The starting design is a 68-residue minibinder that lays two helices against a Mov34/MPN/PAD-1 family protein from Bacillus.

Target sequence: MSEILYFNTEEAVGVYLKTGLVDKIYQLCEEAYPNETGGILIGKYNSNFKHANVTMITGAPADSKAGRTWFYRGTTGLQELLDELWDTQDSYYLGEWHYHPDGVSSPSIQDLIEMKAISMNEEYNCPEPLLLIVGGSSIHQTFNCSVYIYLRDKNRLFPFLKSK

Starting binder: MKKPLREFIQELVEELKKKGLSEDEYEPIVKYVKKVYIRKEPLTEEEKEYLKKYGLIDKNGLIYISKS

The predicted pose of the binder on its target:
């Protein structure tokens, strides 16, 4: 199985996405089109905390709401899932993903505001949440994604660059 | 604002490597830090004793890095 590796040399941190997760995300986006959708990213940093390994994603919880240009991620079932994955796989919340139908995979101002709020929310315990954004659509054969990390001390989302 | 957990753990691991710990020895330490700071769960007495073995916990139960 091939692995997609995103690396950010400026911050000495990398991201690994388990093979198949992007395809699963694109399938969820296709099902939601023309609406936004999203979920959370789950996994763990390696033992020296230089790479985050994203091993699971969720779709939108049942209490989520979405339109063509906005998405509110609900929380139904997420805490129970995270509790189980911590106990069985040493895995935890790493961040968010969402979809910009026929749009760009770049963060909006609203995306930055939301990631800042998550970084400050003690219920997440994740001061540097990851953000994966999907753009394009299946209909136009233009699906693409980009991955970012929110850095609280700089109040910015920084992109990861594909290395492979 | 306090240092992000990622930076804290990266520094911790570098200090532990300087003290000669292998990955087998410091990986549990990293897990205990995650347990406290990500899960907000208390350490067991066994886990605290492991941290004491490497001088990483004070008499009040706080995890710290002693820089050399």
């Amino acid at each position: 199985m091939s692995e997609i590796l995103y690396f950010n040399t400026e911050e000495a941190v990398g991201v690994y996405l388990k093979t198949g997760l992007v395809d699963k995300i694109y399938q969820l986006c296709e099902e939601a089109y023309p609406n936004e959708t999203g979920g959370i990213l789950i996994g763990k940093y390696n033992s020296n905390f230089k790479h985050a390994n994203v091993t699971m994603i969720t779709g939108a919880p049942a209490d989520s709401k979405a339109g063509r240009t906005w998405f509110y991620r609900g929380t139904t079932g997420l805490q129970e899932l995270l509790d189980e994955l911590w106990d069985t796989q040493d895995s935890y919340y790493l961040g968010e993903w969402h979809y910009h139908p026929d749009g760009v995979s770049s963060p909006s101002i609203q995306d930055l505001i939301e990631m800042k709020a998550i970084s400050m929310n003690e219920e997440y315990n994740c001061p540097e949440p990851l953000l994966l954004i999907v753009g394009g659509s299946s209909i136009h054969q233009t699906f693409n994604c980009s991955v970012y990390i929110y850095l609280r001390d700089k109040n910015r989302l920084f992109p990861f660059l594909k290395s492979k | 604002m306090k240092k992000p957990l990622r930076e804290f753990i990266q520094e911790l691991v570098e200090e532990l490597k300087k003290k000669g710990l292998s990955e087998d020895e410091y990986e549990p330490i990293v897990k205990y830090v995650k347990k406290v700071y990500i899960r907000k769960e208390p350490l067991t007495e066994e886990e605290k004793e492991y941290l004491k073995k490497y001088g990483l916990i004070d008499k009040n139960g706080l995890i710290y890095i002693s820089k050399s």

Helix 1 sits against the target loop carrying Asn48 and Phe49, and reaches the target's Glu128. Helix 2 runs from the target's Ser47, past Phe49 and Tyr92, to Trp86 and Asp83 on a target helix. All structures and binding changes here come from computer prediction, with none measured at the bench. Each variant swaps binder residues in the working design, the best one so far.

We begin with Leu21Val, in a binder loop where leucine makes no lasting contact with the target. This swap is predicted to favor binding, and it enters the working design. Valine makes no lasting contact either, so the contacts do not explain the gain.

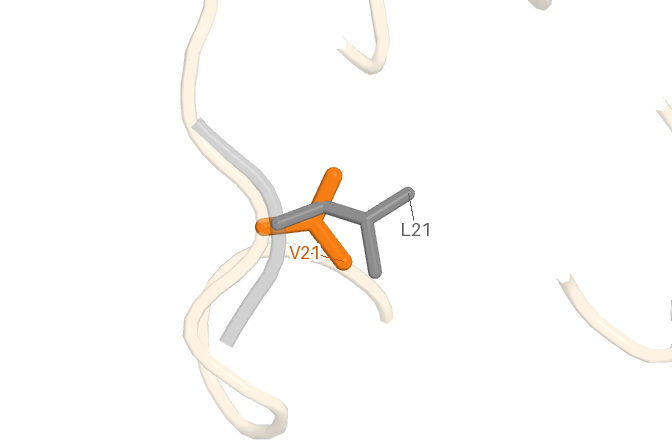
Leu21Val, with the old side chain gray and the new one orange; target residues, blue in these close-ups, are too distant to appear. Here and below, any dashes link polar atoms that lie close in one sampled model; only those that persist from model to model count as bonds in the text.

Next is Gln10Pro+Lys34Ile. Gln10, in helix 1, touches the target's Phe49 and Lys50 and hydrogen-bonds to the Phe49 backbone. Lys34, in helix 2, lies against the target's Phe49, Trp86 and Tyr92 and forms a salt bridge with Asp90. The variant performs far worse in prediction than the working design. Ile34 keeps the aromatic contacts without the salt bridge, while Pro10 retains only its nonpolar contact with Phe49. Proline's lost hydrogen bond and its tendency to disrupt helices are plausible causes, though neither swap is isolated.

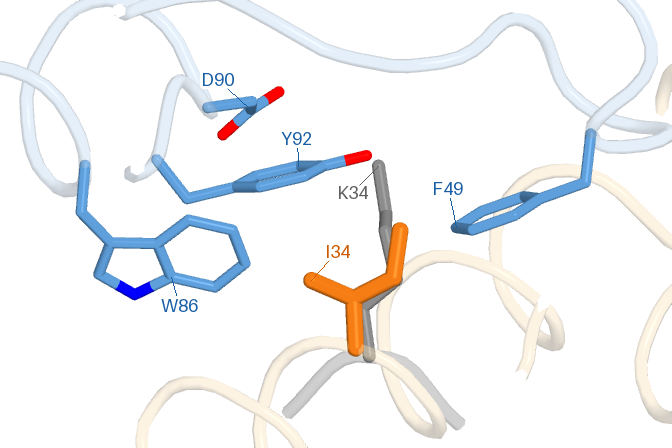
Lys34Ile beside the target's Phe49, Trp86, Asp90 and Tyr92.

In Pro4Ala+Ile38Glu, the loop proline rests on the target's Glu128, while Ile38 of helix 2 meets the target's Tyr92 and makes a backbone hydrogen bond to Asn125. With these swaps, the binder is expected to bind far worse. No reliable pose emerges. Putting a charge against an aromatic ring may be costly, as may loosening the loop.

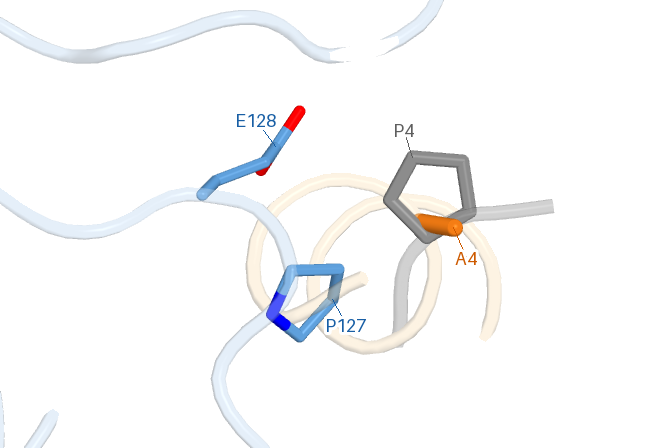
Pro4Ala overlaid on the earlier pose, near the target's Pro127 and Glu128.

Glu23Asp+Lys34Phe alters the helix 2 glutamate that hydrogen-bonds to the target's Ser47, along with the lysine on the aromatic patch. The prediction is that this variant should bind much less tightly than the working design. Its placement is uncertain. Aspartate may fall short of the serine, or phenylalanine may crowd the target's rings.

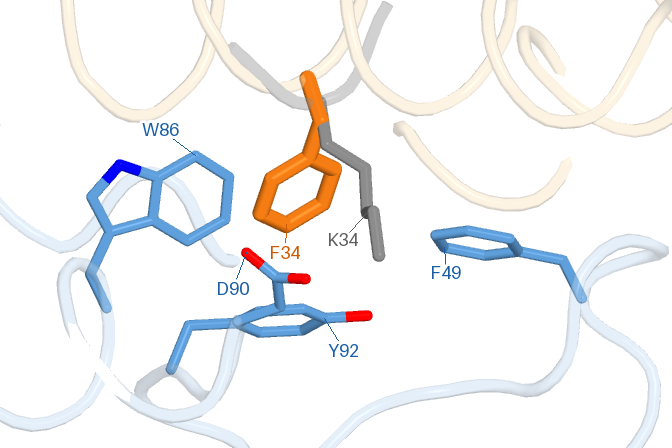
Lys34Phe with the target's Phe49, Trp86, Asp90 and Tyr92.

Val30Ser+Arg39Ile also acts on helix 2. Val30 contacts the target's Ser47 and Phe49, and Arg39 lies along the target's Trp86 while forming a salt bridge with Asp83. The computed affinity trails far behind the working design's. There is no dependable pose, but the pair removes a nonpolar side chain and a positive charge, and either could matter.

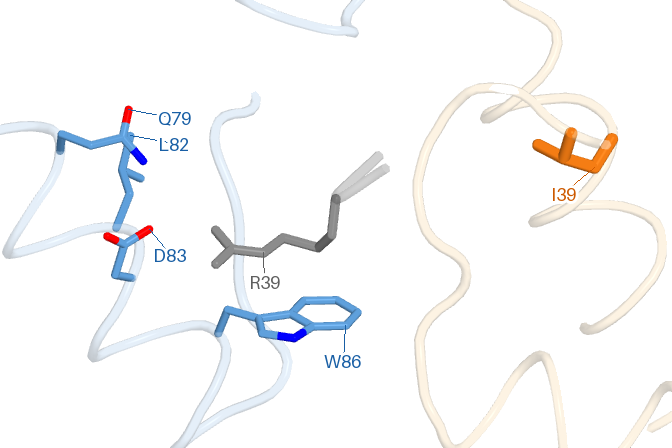
Arg39Ile superimposed on the earlier pose, by the target's Asp83 and Trp86.

Arg39Lys changes that same partner of the target's Asp83 and Trp86 on its own. Predicted binding drops sharply. Lysine still makes both the salt bridge and the tryptophan contact, so the list of partners cannot account for the drop. Perhaps arginine's flat guanidinium group, which can stack on rings and donate several hydrogen bonds, fits in a way that charge alone cannot.

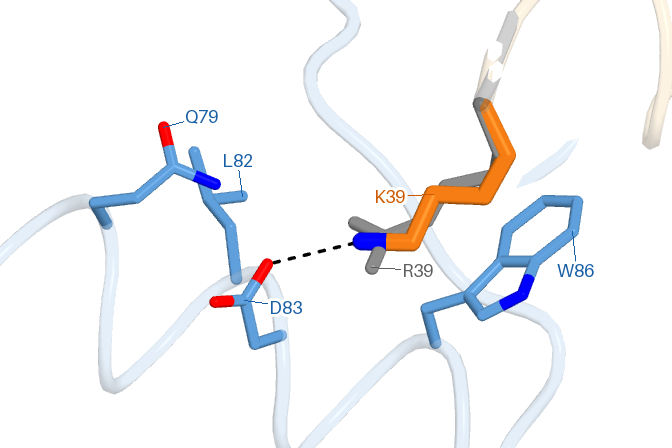
Arg39Lys beside the target's Gln79, Leu82, Asp83 and Trp86.

Lys34Val+Arg39Gly replaces the binder's salt-bridge partners for the target's Asp90 and Asp83, both of which also touch Trp86. Applied to the working design, the pair strongly disfavors predicted binding. Val34 still meets all its aromatic neighbors, but Gly39 has no stable contact, and the binder's Lys40 lets go of the target's Asn125. Given the lysine result, losing arginine is the likelier cause.

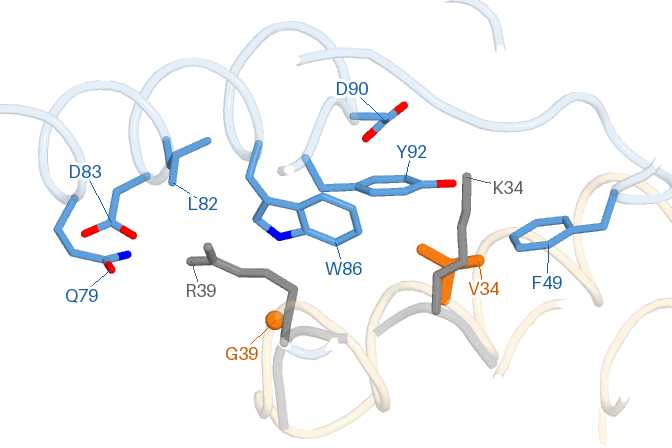
Lys34Val+Arg39Gly with the target's Phe49, Asp83, Trp86, Asp90 and Tyr92.

Arg39Ala+Lys40Gly changes the arginine together with the following loop lysine, which touches and hydrogen-bonds to the target's Asn125. Against the target, this variant is modelled as far worse than the working design. It finds no convincing position, perhaps because these small residues leave the end of helix 2 little to hold with.

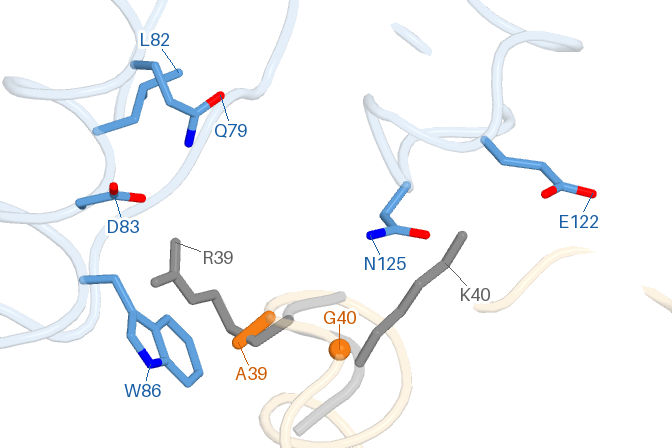
Arg39Ala+Lys40Gly near the target's Asp83, Trp86 and Asn125.

Lys31His+Arg39Gly pairs an arginine swap with one at Lys31, a helix 2 residue that only grazes the target's Trp86 and Asp90. With both in place, the binder is predicted to bind worse. His31 brushes Asp90 and Gly39 brushes Trp86, while the binder's residues 38 and 40 lose their hydrogen bonds to Asn125. A new hydrogen bond from the binder's Glu41 to Trp86 may soften the loss, although it comes with Glu41 near the target's like-charged Asp87.

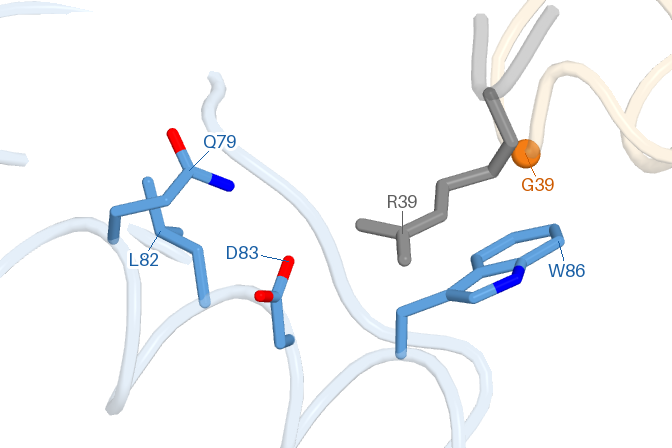
Arg39Gly with the target's Gln79, Leu82, Asp83 and Trp86.

Leu5Ile+Arg6Gln takes us to helix 1. Both original residues touch the target's Phe49, and Arg6 also contacts the target's Val13 and forms a salt bridge with Glu128. By prediction, the variant should bind far less tightly than the working design. It cannot be placed reliably. Glutamine's missing charge seems a likelier culprit than the exchange of one leucine isomer for another.

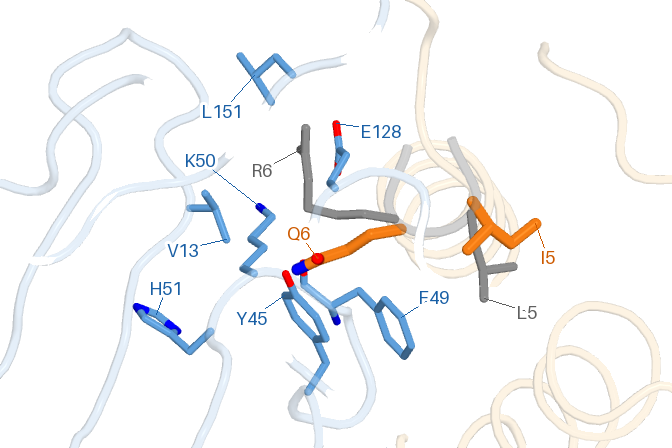
Leu5Ile+Arg6Gln laid onto the earlier pose, near the target's Val13, Phe49 and Glu128.

In Pro4Leu+Val13Tyr, the proline touches the target's Glu128, and the binder's own Val13, in helix 1, touches the target's Asn48. The expected affinity falls well below the working design's. The pose is unresolved, so we can only suspect that tyrosine is too bulky or that the loop benefits from proline's rigidity.

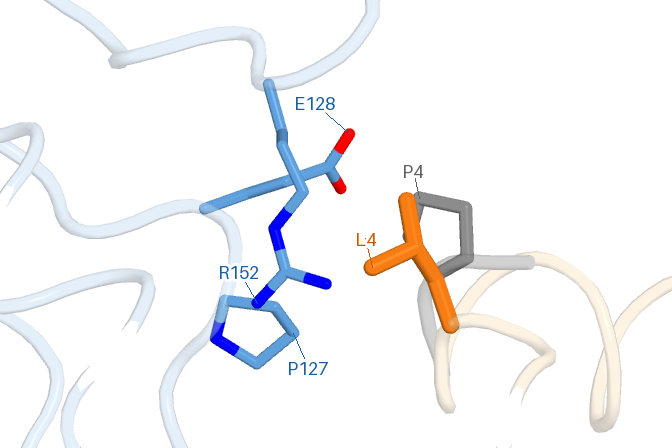
Pro4Leu beside the target's Pro127, Glu128 and Arg152.

Arg6Leu+Glu7Lys changes the arginine paired with the target's Glu128 and its helix 1 neighbor, which sits near the like charges of the target's Glu128 and Asp153. Computed binding is down by a wide margin. No trustworthy pose results. Lysine ought to suit these acidic surroundings, so suspicion again falls on the loss of Arg6.

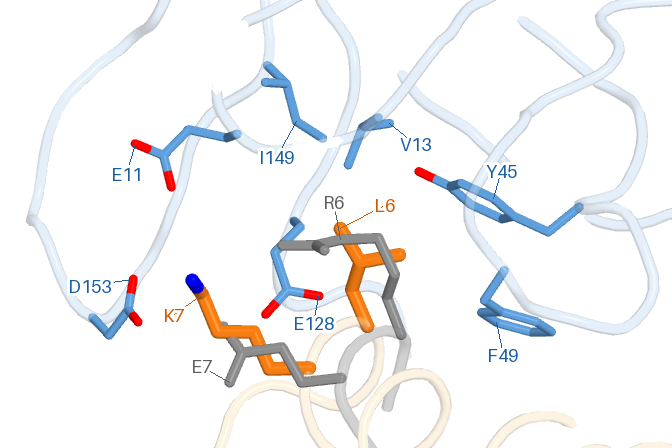
Arg6Leu+Glu7Lys with the target's Glu11, Phe49, Glu128 and Asp153.

Glu23Tyr is a single swap at the hydrogen-bond partner of the target's Ser47. It is predicted to disfavor binding. Tyrosine also hydrogen-bonds to Ser47, but the binder's Tyr26 loses contact with that serine. Glutamate's size may let both binder residues reach it together.

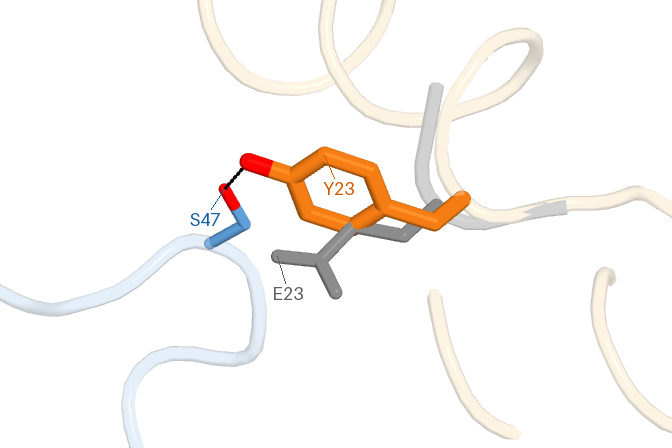
Glu23Tyr next to the target's Ser47.

Tyr26Leu+Lys40Arg alters the helix 2 tyrosine resting on the target's Ser47 and the lysine bonded to the target's Asn125. This variant fares much worse than the working design in the modelling. Its binding position is unclear. Leucine might not fill the tyrosine's place, or arginine might fit the loop poorly; the pair cannot tell us which.

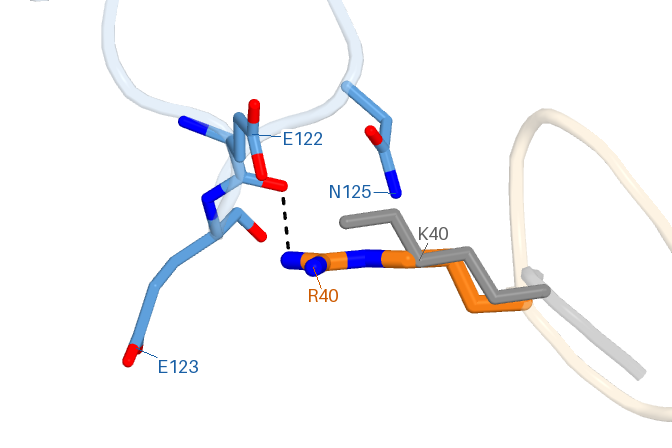
Lys40Arg near the target's Glu122, Glu123 and Asn125.

Leu5Ile+Ile9Val changes two helix 1 residues that both lean on the target's Phe49. With these swaps the binder is expected to bind better, and both join the working design. Each new residue still touches Phe49, and the binder's Pro4 gains contact with the target's Pro127, while Lys34 loses its salt bridge to Asp90. The reshaped nonpolar surface may seat helix 1 more snugly, though neither swap can be credited alone. Ile5 is evidently tolerated, which points to Arg6Gln in its earlier pairing.

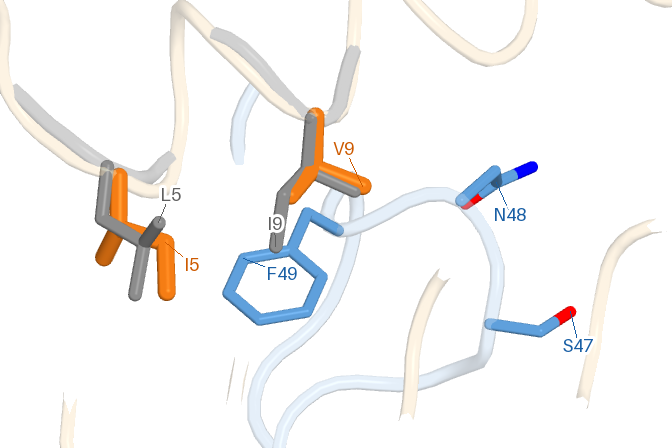
Leu5Ile+Ile9Val beside the target's Ser47, Asn48 and Phe49.

Now consider Arg6Leu+Ile38Lys. In the updated working design, Arg6 forms salt bridges with the target's Glu11 and Glu128, hydrogen-bonds to the Glu11 backbone, and touches the target's Val13, Tyr45 and Phe49. Ile38 still meets the target's Tyr92 and Asn125. This variant should, by computation, bind far more weakly. It has no well-defined pose. Leucine cannot replace arginine's polar interactions, and a charge at 38 may again suit Tyr92 poorly.

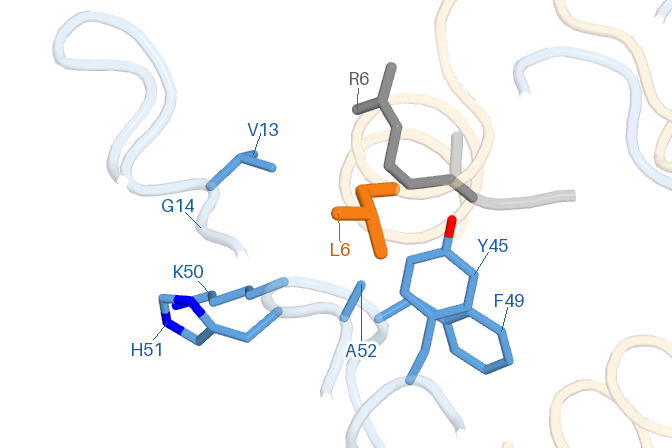
Arg6Leu with the target's Val13, Tyr45 and Phe49.

In Glu7Lys+Lys34Val, the glutamate faces the target's acidic Glu11, Glu128 and Asp153, and the lysine now touches only the target's Phe49, Trp86 and Tyr92. The predicted affinity exceeds the working design's, and both swaps are kept. Lys7 forms salt bridges with Glu11 and Asp153, and Val34 preserves the aromatic contacts. The binder's Lys31 also settles against Asp90, and its Glu41 hydrogen-bonds to Trp86. Turning repulsion into attraction probably helps, but the credit cannot be divided. Each swap earlier accompanied the removal of an arginine, which shows how a poor result for a pair can hide an acceptable swap.

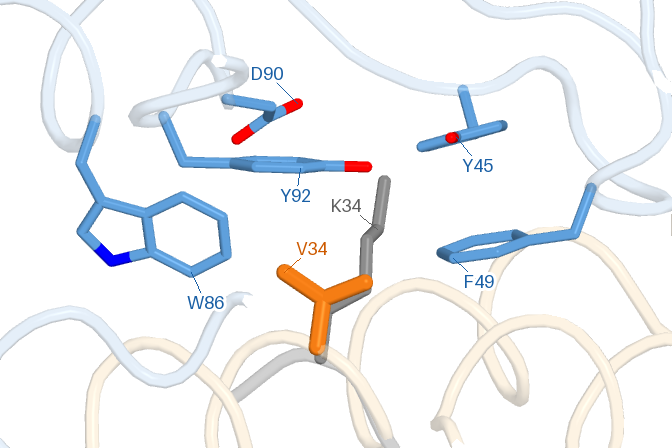
Lys34Val among the target's Tyr45, Phe49, Trp86, Asp90 and Tyr92.

The best design overall carries Leu5Ile+Glu7Lys+Ile9Val+Leu21Val+Lys34Val. It is predicted to bind far better than the start, with a confidently modelled interface.

Final binder: MKKPIRKFVQELVEELKKKGVSEDEYEPIVKYVVKVYIRKEPLTEEEKEYLKKYGLIDKNGLIYISKS

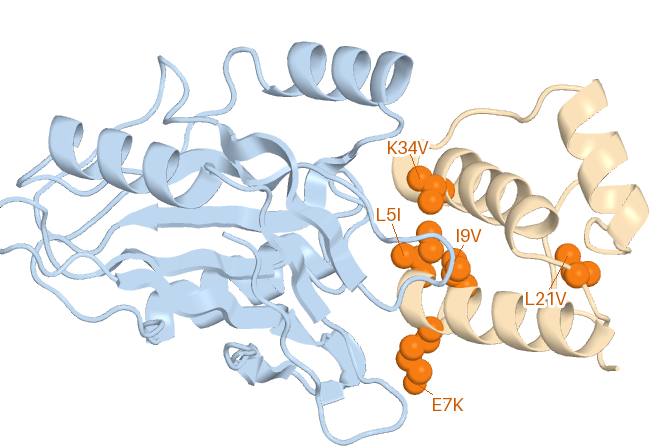
The whole final complex, with the target pale blue, the binder pale orange and side chains that differ from the start as orange spheres.

For this target, the predictions favor a compact nonpolar surface flanked by positive charges. Binder residues Ile5, Val9, Val30 and Val34 surround the target's Phe49, with Val34 and Ile38 extending the cover to Trp86 and Tyr92. Arginine is favored at binder position 39, against the target's Asp83 and Trp86, where even lysine falls far short. It also appears important at position 6, by the target's Glu128, although it was only ever replaced in pairs. Lysine at 7 suits the target's Glu11 and Asp153. At the edges, the favored design keeps Gln10 bonded to the target's Phe49 backbone, Glu23 and Tyr26 on Ser47, and Lys40 by Asn125.

The predictions argue against replacing either arginine or putting tyrosine at 23. More tentatively, since the evidence comes from paired swaps, they discourage proline at 10, serine at 30, a charge at 38, large rings at 13 or 34, and giving up Pro4.